# Tuning a nanobody against an antibiotic biosynthesis monooxygenase

The surface in question is a patch of helix, beta strand and loop on an antibiotic biosynthesis monooxygenase from Gammaproteobacteria. The binder is a nanobody, and each mutant is compared with the parent sequence, meaning the best design up to that point. All structures and binding changes here are computed predictions, and none has been measured.

The target sequence: MLTIIARPTVDPTQLEKVKAAMLELVMQSRQEEGCLFYELHQDKQQSNRFVFVETWQNKALWKQHMEGEAIRTFNEKISGAIIGFELQEMTKIA

The starting nanobody: QVQLVETGGGLVQPGGSLRLSCTASGFTEGIYEFTWYRQAPGKQRELVAVIATVFGYKNYTDSVRGRFTISRDNTKNMVYLQMNSLKPEDTAVYYCNVKDSDSWGQGTQVTVSS

The two are predicted to dock like this:
């Protein structure tokens, strides 16, 4: 079981467009094979900072997600609007 | 096995341009980040540019910002580095890699010489 923490920082001038695209990505990703959990969180103090919390059955199914249509469509919609990004692959231990 | 192949290097004059390509194949894990590095003779390998496969995030080391552009073709697992306004200090072997890979390609030599 694989946990993914992804932390995009959004260009504040494009916040509404990107947030809408992120919400669509969440809904599409929840329907994909191997997706066990997929949530989006917005920072309460810096509203252009977000966290995706994801759980996947395994890394191979996460790879399919990363190469899939939902991600491709999302990337096209938000091109140029991300000004910071970190990603961590984690093992759930509790 | 992950294989990384860099191409597009060459000899150019100052002010010239080159386009480097990187093909990543043979990986069994999701690729979420591509990075270009360079290493000049007698120096440590340094980061040049990064592109995330999600969110369209890109970043550059300060010495190349505004001159180099990283881009990617999602359908072919290919990453490019467009290098414009080349300077002698850009002379190096250029490597691409992916996050969490300890495999390296042969690199491609870029030489900027007047």
């Amino acid at each position: 079981m694989l946990t993914i923490i992804a932390r995009p920082t959004v260009d504040p001038t494009q916040l509404e467009k990107v947030k809408a695209a992120m919400l669509e990505l969440v809904m599409q990703s929840r329907q994909e094979e191997g997706c066990l959990f997929y949530e989006l969180h917005q920072d309460k103090q810096q509203s252009n900072r977000f966290v995706f919390v994801e759980t996947w059955q395994n890394k191979a199914l996460w790879k399919q997600h990363m190469e899939g249509e939902a991600i491709r469509t999302f990337n096209e919609k938000i091109s140029g609007a991300i000004i910071g990004f970190e990603l961590q692959e984690m093992t759930k231990i509790a | 096995q992950v294989q990384l192949v860099e191409t597009g290097g060459g000899l150019v004059q100052p002010g010239g341009s080159l386009r480097l390509s990187c093909t990543a194949s043979g990986f069994t894990e999701g690729i979420y980040e591509f990075t270009w590095y360079r290493q000049a003779p007698g120096k440590q390998r340094e980061l040049v540019a990064v592109i995330a496969t999600v969110f369209g995030y890109k970043n550059y080391t300060d010495s190349v910002r505004g001159r180099f552009t990283i881009s990617r073709d999602n359908t072919k697992n290919m990453v490019y580095l467009q290098m414009n306004s080349l300077k002698p200090e850009d002379t190096a072997v250029y490597y691409c890699n992916v996050k969490d890979s300890d495999s390296w390609g042969q690199g491609t030599q870029v030489t900027v010489s007047s």

Numbering runs straight along each chain, with no antibody scheme. Substitutions are always in the nanobody, mostly in its binding loops CDR1, CDR2 and CDR3.

Mutant 1. The substitutions are I to L at position 31 and Y to Q at position 32 in CDR1, and F to Y at position 55 in CDR2. The starting design cannot be placed reliably on the target, so the old residues have no known partners. As long as these changes are included, the binder is predicted to underperform the parent sequence. Its placement is just as uncertain, so contacts offer no explanation.

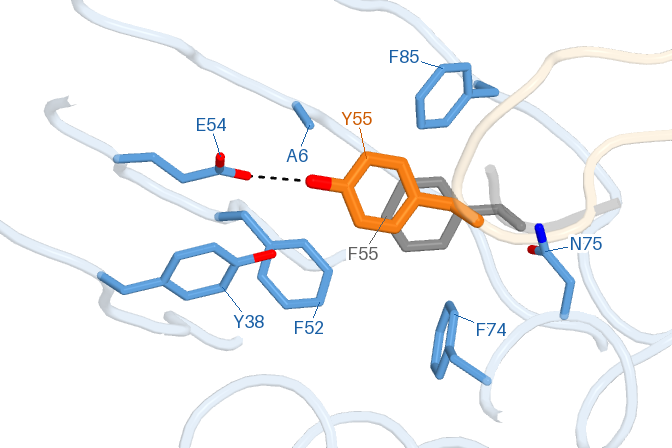
F to Y at position 55 near target A6, F52, F74 and F85, with the old side chain gray, the new one orange and the target's residues blue. These views use one predicted model apiece and draw its polar contacts as dashes; the discussion ignores those that don't recur across predictions.

Mutant 2. This one takes F to L at position 27 in CDR1, plus V to A at position 54 and Y to M at position 57 in CDR2, again with no dependable contacts to start from. With these in place, the binder underperforms the parent sequence in the model. No clear docking emerges. All three side chains shrink, which may leave less surface to bury.

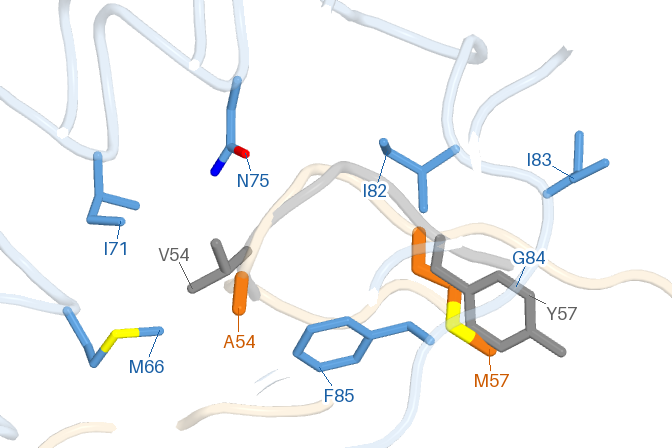
Y to M at position 57 and V to A at position 54, with target M66, I71, I82 and F85.

Mutant 3. Each loop gets a substitution: E to Y at position 29, Y to K at position 57 and D to G at position 100. What the old residues touch is unknown. The variant shows poorer predicted binding. It also fails to settle on the target, leaving the cause open.

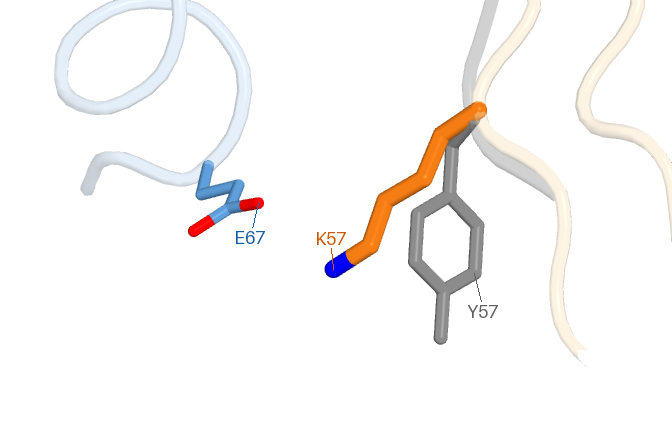
Y to K at position 57 near target E67, with the old binder laid onto the new pose.

Mutant 4. Next come T to D at position 28, V to I at position 54 and G to A at position 56, still with no established contacts. Against the parent sequence, the predicted advantage goes to the mutant, which becomes the new parent. A definite interface now appears. Nanobody I54 rests against target M66 and L87, while A56 touches target N75 and hydrogen-bonds to it through the backbone. D28 has no consistent partner. Extra hydrophobic bulk and a stiffer CDR2 could both help, though the substitutions are not tested separately.

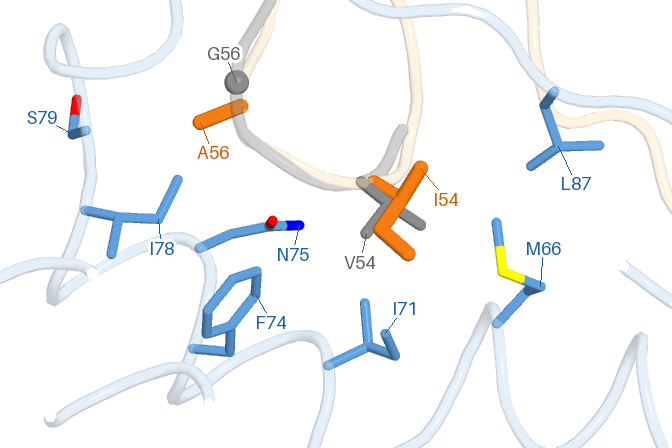
V to I at position 54 and G to A at position 56, with target M66, N75 and L87.

Mutant 5. The changes are E to V at position 29, G to D at position 30 and A to G at position 56. In the parent, E29 lies against target K59 and forms a salt bridge with it, while sitting near the like-charged target E89. G30 grazes target K63, and A56 holds target N75. As long as this trio is included, the binder is expected to trail the parent sequence. The defined pose disappears, perhaps because a charge pair is lost and glycine loosens CDR2.

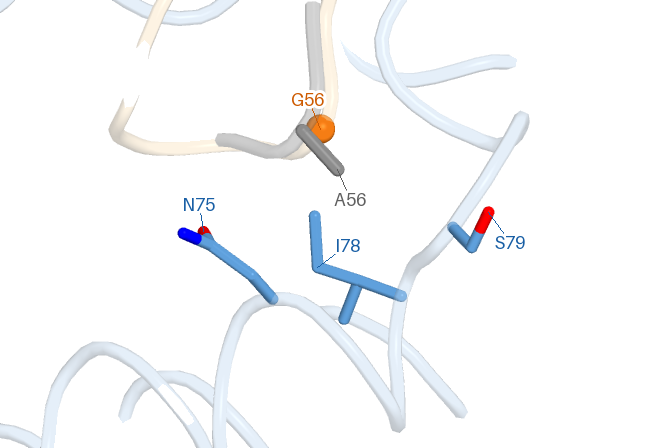
A to G at position 56, beside target N75, I78 and S79.

Mutant 6. Three CDR2 neighbors change: F to I at position 55, A to M at position 56 and Y to V at position 57. F55 nestles among target A6, P8, F52, F74, I82 and F85, and both it and A56 make backbone hydrogen bonds to target N75. Y57 lies along target I82, I83, G84 and F85. With these substitutions in place, the binder is predicted to fall far below the parent sequence. It no longer docks convincingly. Short, branched side chains probably cannot cover what the two rings do.

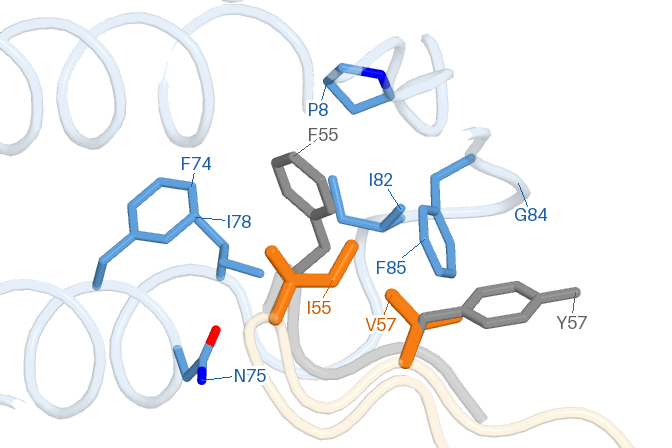
F to I at position 55 and Y to V at position 57 near target P8, F74, I82 and F85, with the variant laid onto the earlier design's pose.

Mutant 7. Here the pair is G to Q at position 30 and A to P at position 56. G30 only brushes target K63, whereas A56 bonds to target N75 through its backbone. The variant shows much poorer predicted binding, and its position on the target becomes uncertain. Proline is the likelier cause, since it has no backbone NH to donate and restricts the loop's shape.

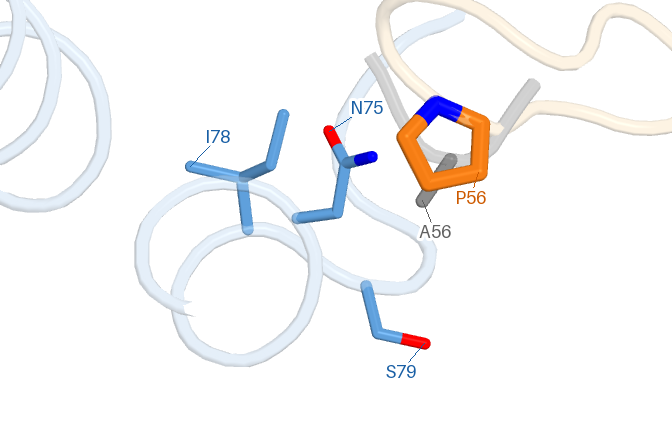
A to P at position 56, with target N75, I78 and S79.

Mutant 8. This mutant has Y to R at position 32, T to S at position 53 and K to I at position 58. Y32 leans on target W62, M66 and L87, T53 makes a backbone hydrogen bond to target N75, and K58 has no regular partner. Versus the parent sequence, the modelled advantage lies with the mutant, and all three substitutions carry forward. R32 forms a salt bridge with target E89, S53 just skims target N75, and I58 stays clear. The new charge pair may outweigh several losses: nanobody F55 and A56 give up their hydrogen bonds to target N75, and E29 keeps its salt bridge to target K59 but no longer nestles against it.

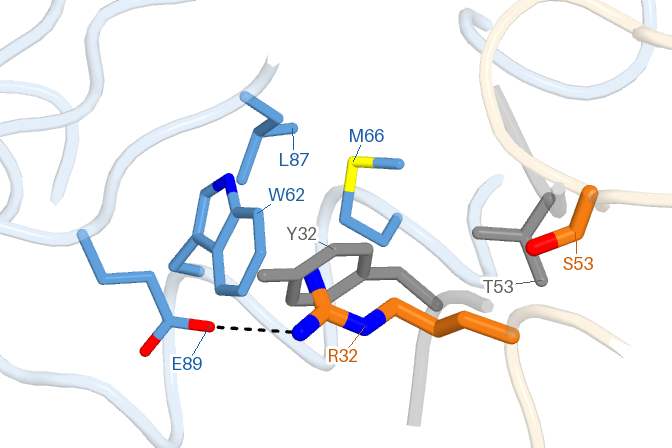
Y to R at position 32 and T to S at position 53, with target W62, M66, L87 and E89.

Mutant 9. The substitutions are E to F at position 29, F to H at position 55 and Y to L at position 57. E29 now pairs with target K59 and K63, F55 fills its hydrophobic pocket, which here includes target I78, and Y57 covers target I82 through F85. As long as these are included, the binder is predicted to lag far behind the parent sequence. No reliable pose remains. Removing the acid, putting a polar ring in an oily pocket and shrinking position 57 could each contribute.

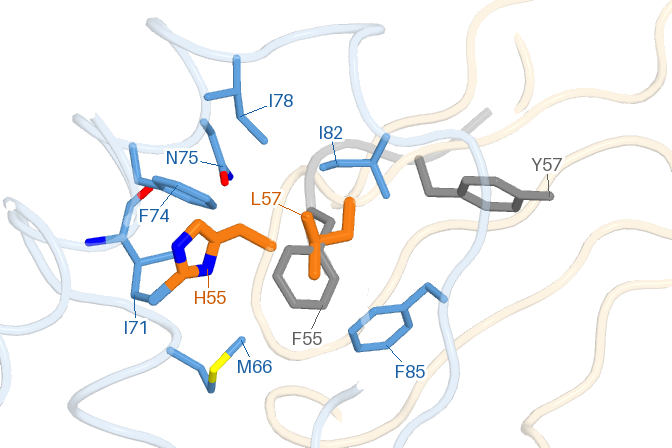
F to H at position 55 and Y to L at position 57, with target F74, I78, I82 and F85.

Mutant 10. CDR2 receives I to L at position 54, F to W at position 55 and Y to W at position 57. I54 touches target F85 and L87, F55 sits in the pocket, and Y57 lies over target I82 through F85. With these in place, the binder greatly underperforms the parent sequence in the model. Its docking is unresolved. All three stay largely hydrophobic, which suggests that shape matters as well.

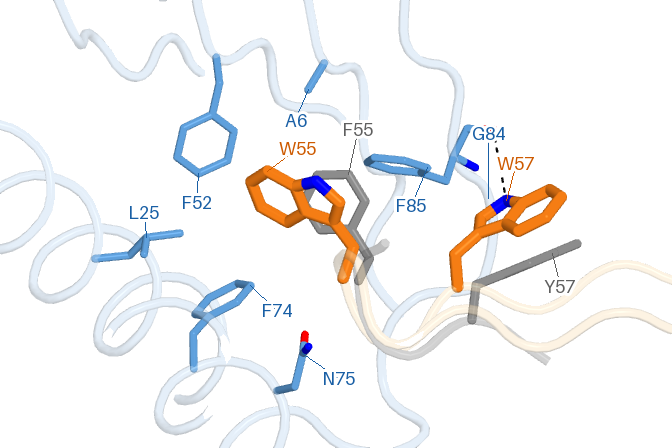
F to W at position 55 and Y to W at position 57, with target A6, F52, F74, G84 and F85.

Mutant 11. The changes are E to D at position 29, R to Y at position 32 and A to L at position 56. E29 bridges to target K59 and K63, R32 bridges to target E89, and A56 touches target N75. The variant shows weaker predicted binding and loses its clear placement. Aspartate may be too short to reach the lysines, leucine may crowd N75, and tyrosine gives up a charge pair, but the three effects cannot be separated.

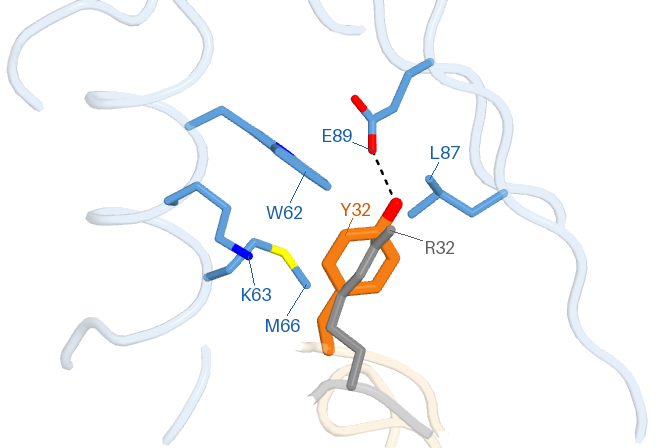
R to Y at position 32, with target W62, M66, L87 and E89.

Mutant 12. This one combines R to K at position 32 with F to W at position 55, replacing the partner of target E89 and the ring in the pocket. Against the parent sequence, the predicted advantage goes to the parent by a wide margin. The mutant finds no dependable pose. Lysine keeps the positive charge, so suspicion falls on tryptophan, shared with mutant 10 and possibly too large for the pocket.

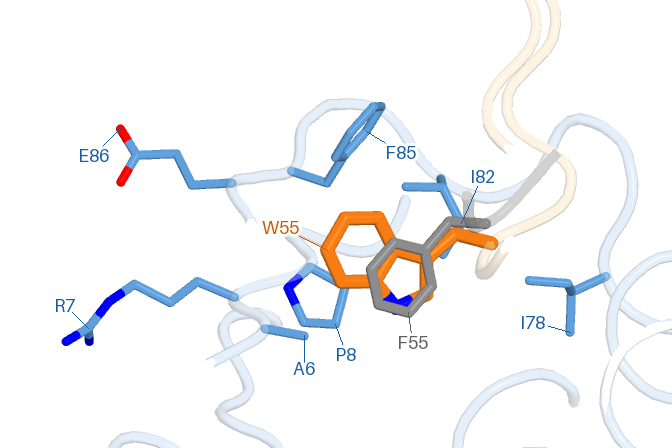
F to W at position 55, among target A6, P8, I78, I82 and F85.

Mutant 13. Next are E to D at position 29, F to L at position 55 and A to G at position 56. The old residues engage the two target lysines, the pocket and target N75, respectively. As long as these substitutions are included, the binder is expected to do far worse than the parent sequence. Its placement is again unclear. Leucine may underfill the pocket, although the other two changes have also appeared in losing mutants.

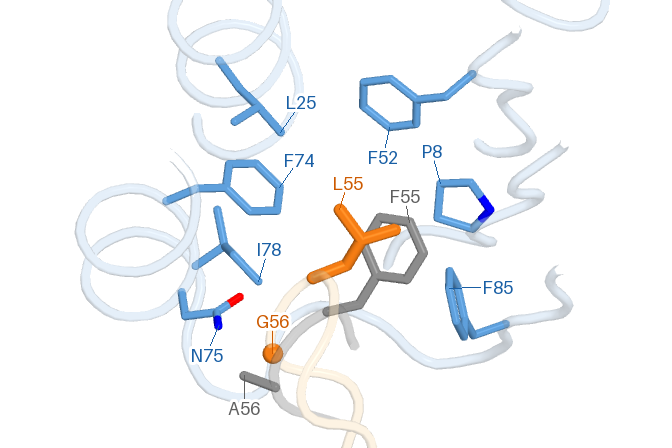
F to L at position 55 and A to G at position 56, with target P8, F52, F74, N75 and F85.

Mutant 14. The pair is G to Q at position 30 and A to S at position 56. G30 has no lasting contact in this parent, and A56 sits against target N75. With both in place, the binder roughly matches the parent sequence in predicted binding, so the parent stays. Q30 grazes target E67, and S56 keeps the contact with target N75, probably because serine is close to alanine in size. That glutamine is tolerated here points further to proline as the problem in mutant 7.

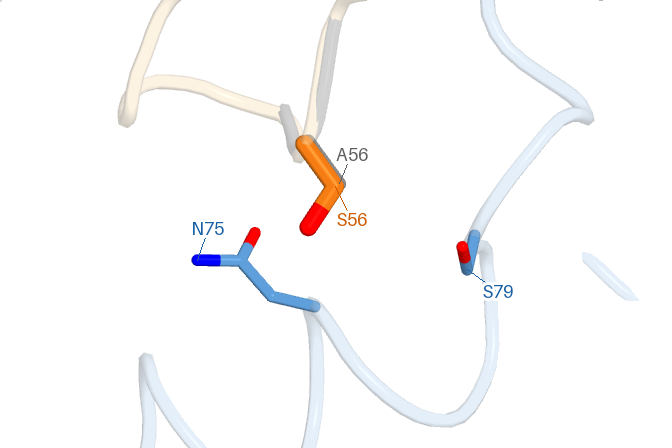
A to S at position 56, with target N75 and S79.

Mutant 15. This mutant carries G to Y at position 30, R to Y at position 32 and K to N at position 99 in CDR3. Of the old residues, only R32 has a steady partner, target E89. The variant shows better predicted binding and takes over as parent. Y30 spreads across target W62, K63, M66 and E67. Y32 rests on target L87 and hydrogen-bonds to its backbone, and N99 brushes target E89. Nanobody F55 regains its backbone bond to target N75 and A56 reaches target S79, though E29 again approaches the acidic target E89. The broad new contact at position 30 plausibly drives the gain. Tyrosine also returned to position 32 in mutant 11, so its value may depend on its company.

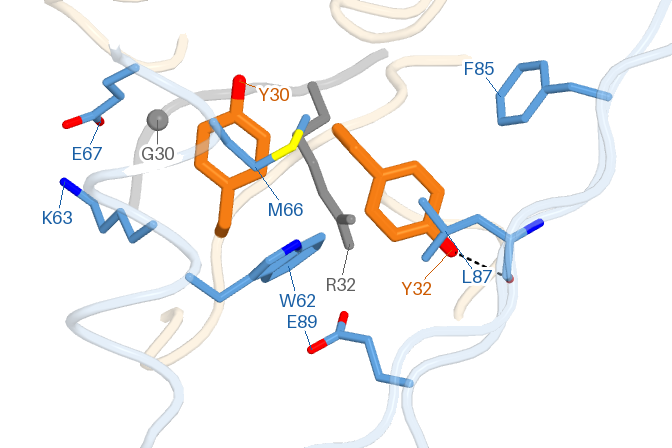
R to Y at position 32 and G to Y at position 30, with target W62, K63, M66, E67 and L87.

Mutant 16. The substitutions are E to K at position 33 and S to N at position 53. E33 makes only glancing contact with target F85, and S53 now has a backbone hydrogen bond to target N75. Compared with the parent sequence, the computed advantage is the mutant's, and both changes are kept. K33 lies against target F85, while N53 preserves the backbone bond. Lysine's long hydrocarbon stem may suit the ring better than glutamate does, though N53 could share the credit.

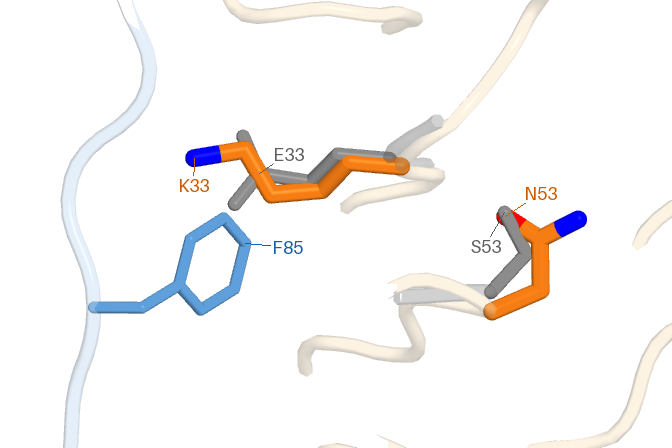
S to N at position 53 and E to K at position 33, with target F85.

Mutant 17. CDR1 takes D to S at position 28 and Y to G at position 30. D28 by now forms a salt bridge with target K59, and Y30 covers target W62, K63, M66 and E67. As long as this pair is included, the binder is predicted to fall well short of the parent sequence. S28 has no stable partner, and G30 only skims target K63. Nanobody E29 moves against target K59, and Y32 trades target F85 for W62. These shifts apparently cannot make up for losing a salt bridge and a broad aromatic contact together.

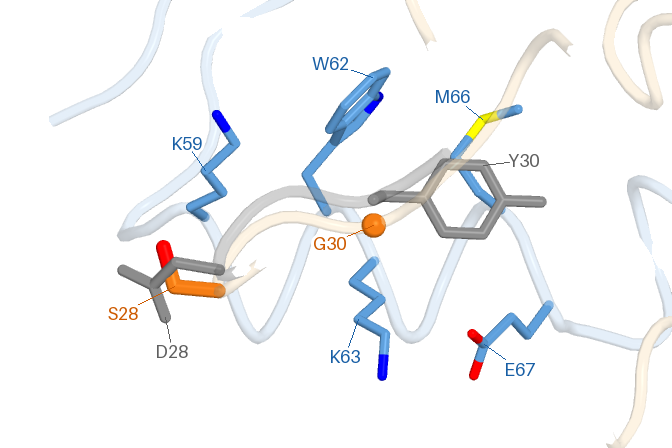
Y to G at position 30 and D to S at position 28, with target K59, W62, K63, M66 and E67.

The best design overall is mutant 16, which also inherits changes from mutants 4, 8 and 15. Its predicted binding is far better than the starting design's, with moderate confidence in the modelled interface.

Its sequence: QVQLVETGGGLVQPGGSLRLSCTASGFDEYIYKFTWYRQAPGKQRELVAVIANIFAYINYTDSVRGRFTISRDNTKNMVYLQMNSLKPEDTAVYYCNVNDSDSWGQGTQVTVSS

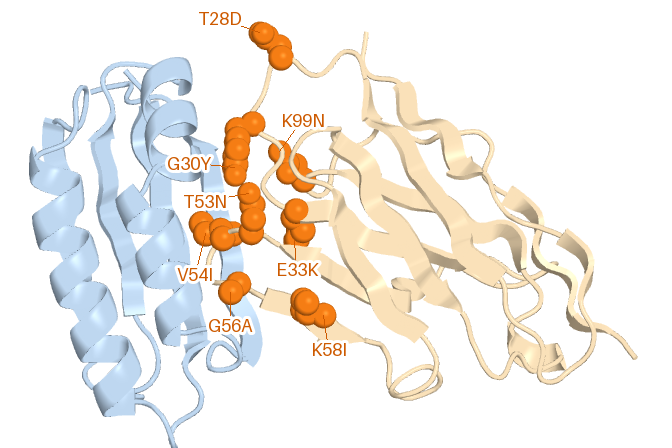
The whole final complex, with the target pale blue, the binder pale orange and the side chains that differ from the start as orange spheres.

So what does this target want? The predictions favor a hydrophobic CDR2, with phenylalanine at position 55 in the pocket of target A6, P8, F52, F74, I82 and F85, and tyrosine at position 57 along target I82 through F85. Every mutant that replaces either ring does worse, although always with other substitutions present. Beside them, the favored design has isoleucine at position 54 against target M66 and F85, and a small alanine at position 56, where serine also seems acceptable. The backbone at positions 53, 55 and 56 hydrogen-bonds to target N75.

In CDR1, the predictions favor acids at positions 28 and 29 facing target K59, and tyrosine at position 30 across the helix bearing target W62 and M66. Position 32 can use tyrosine against target F85 and L87 or, in an earlier parent, arginine against target E89. Lysine at position 33 adds to the cover over target F85. The changes to avoid, judging by the mutants that carry them, are resizing the CDR2 rings or making the one at 55 more polar, putting glycine, proline or a bulky residue at 56, replacing the glutamate at 29, and stripping positions 28 and 30 of their charge and ring.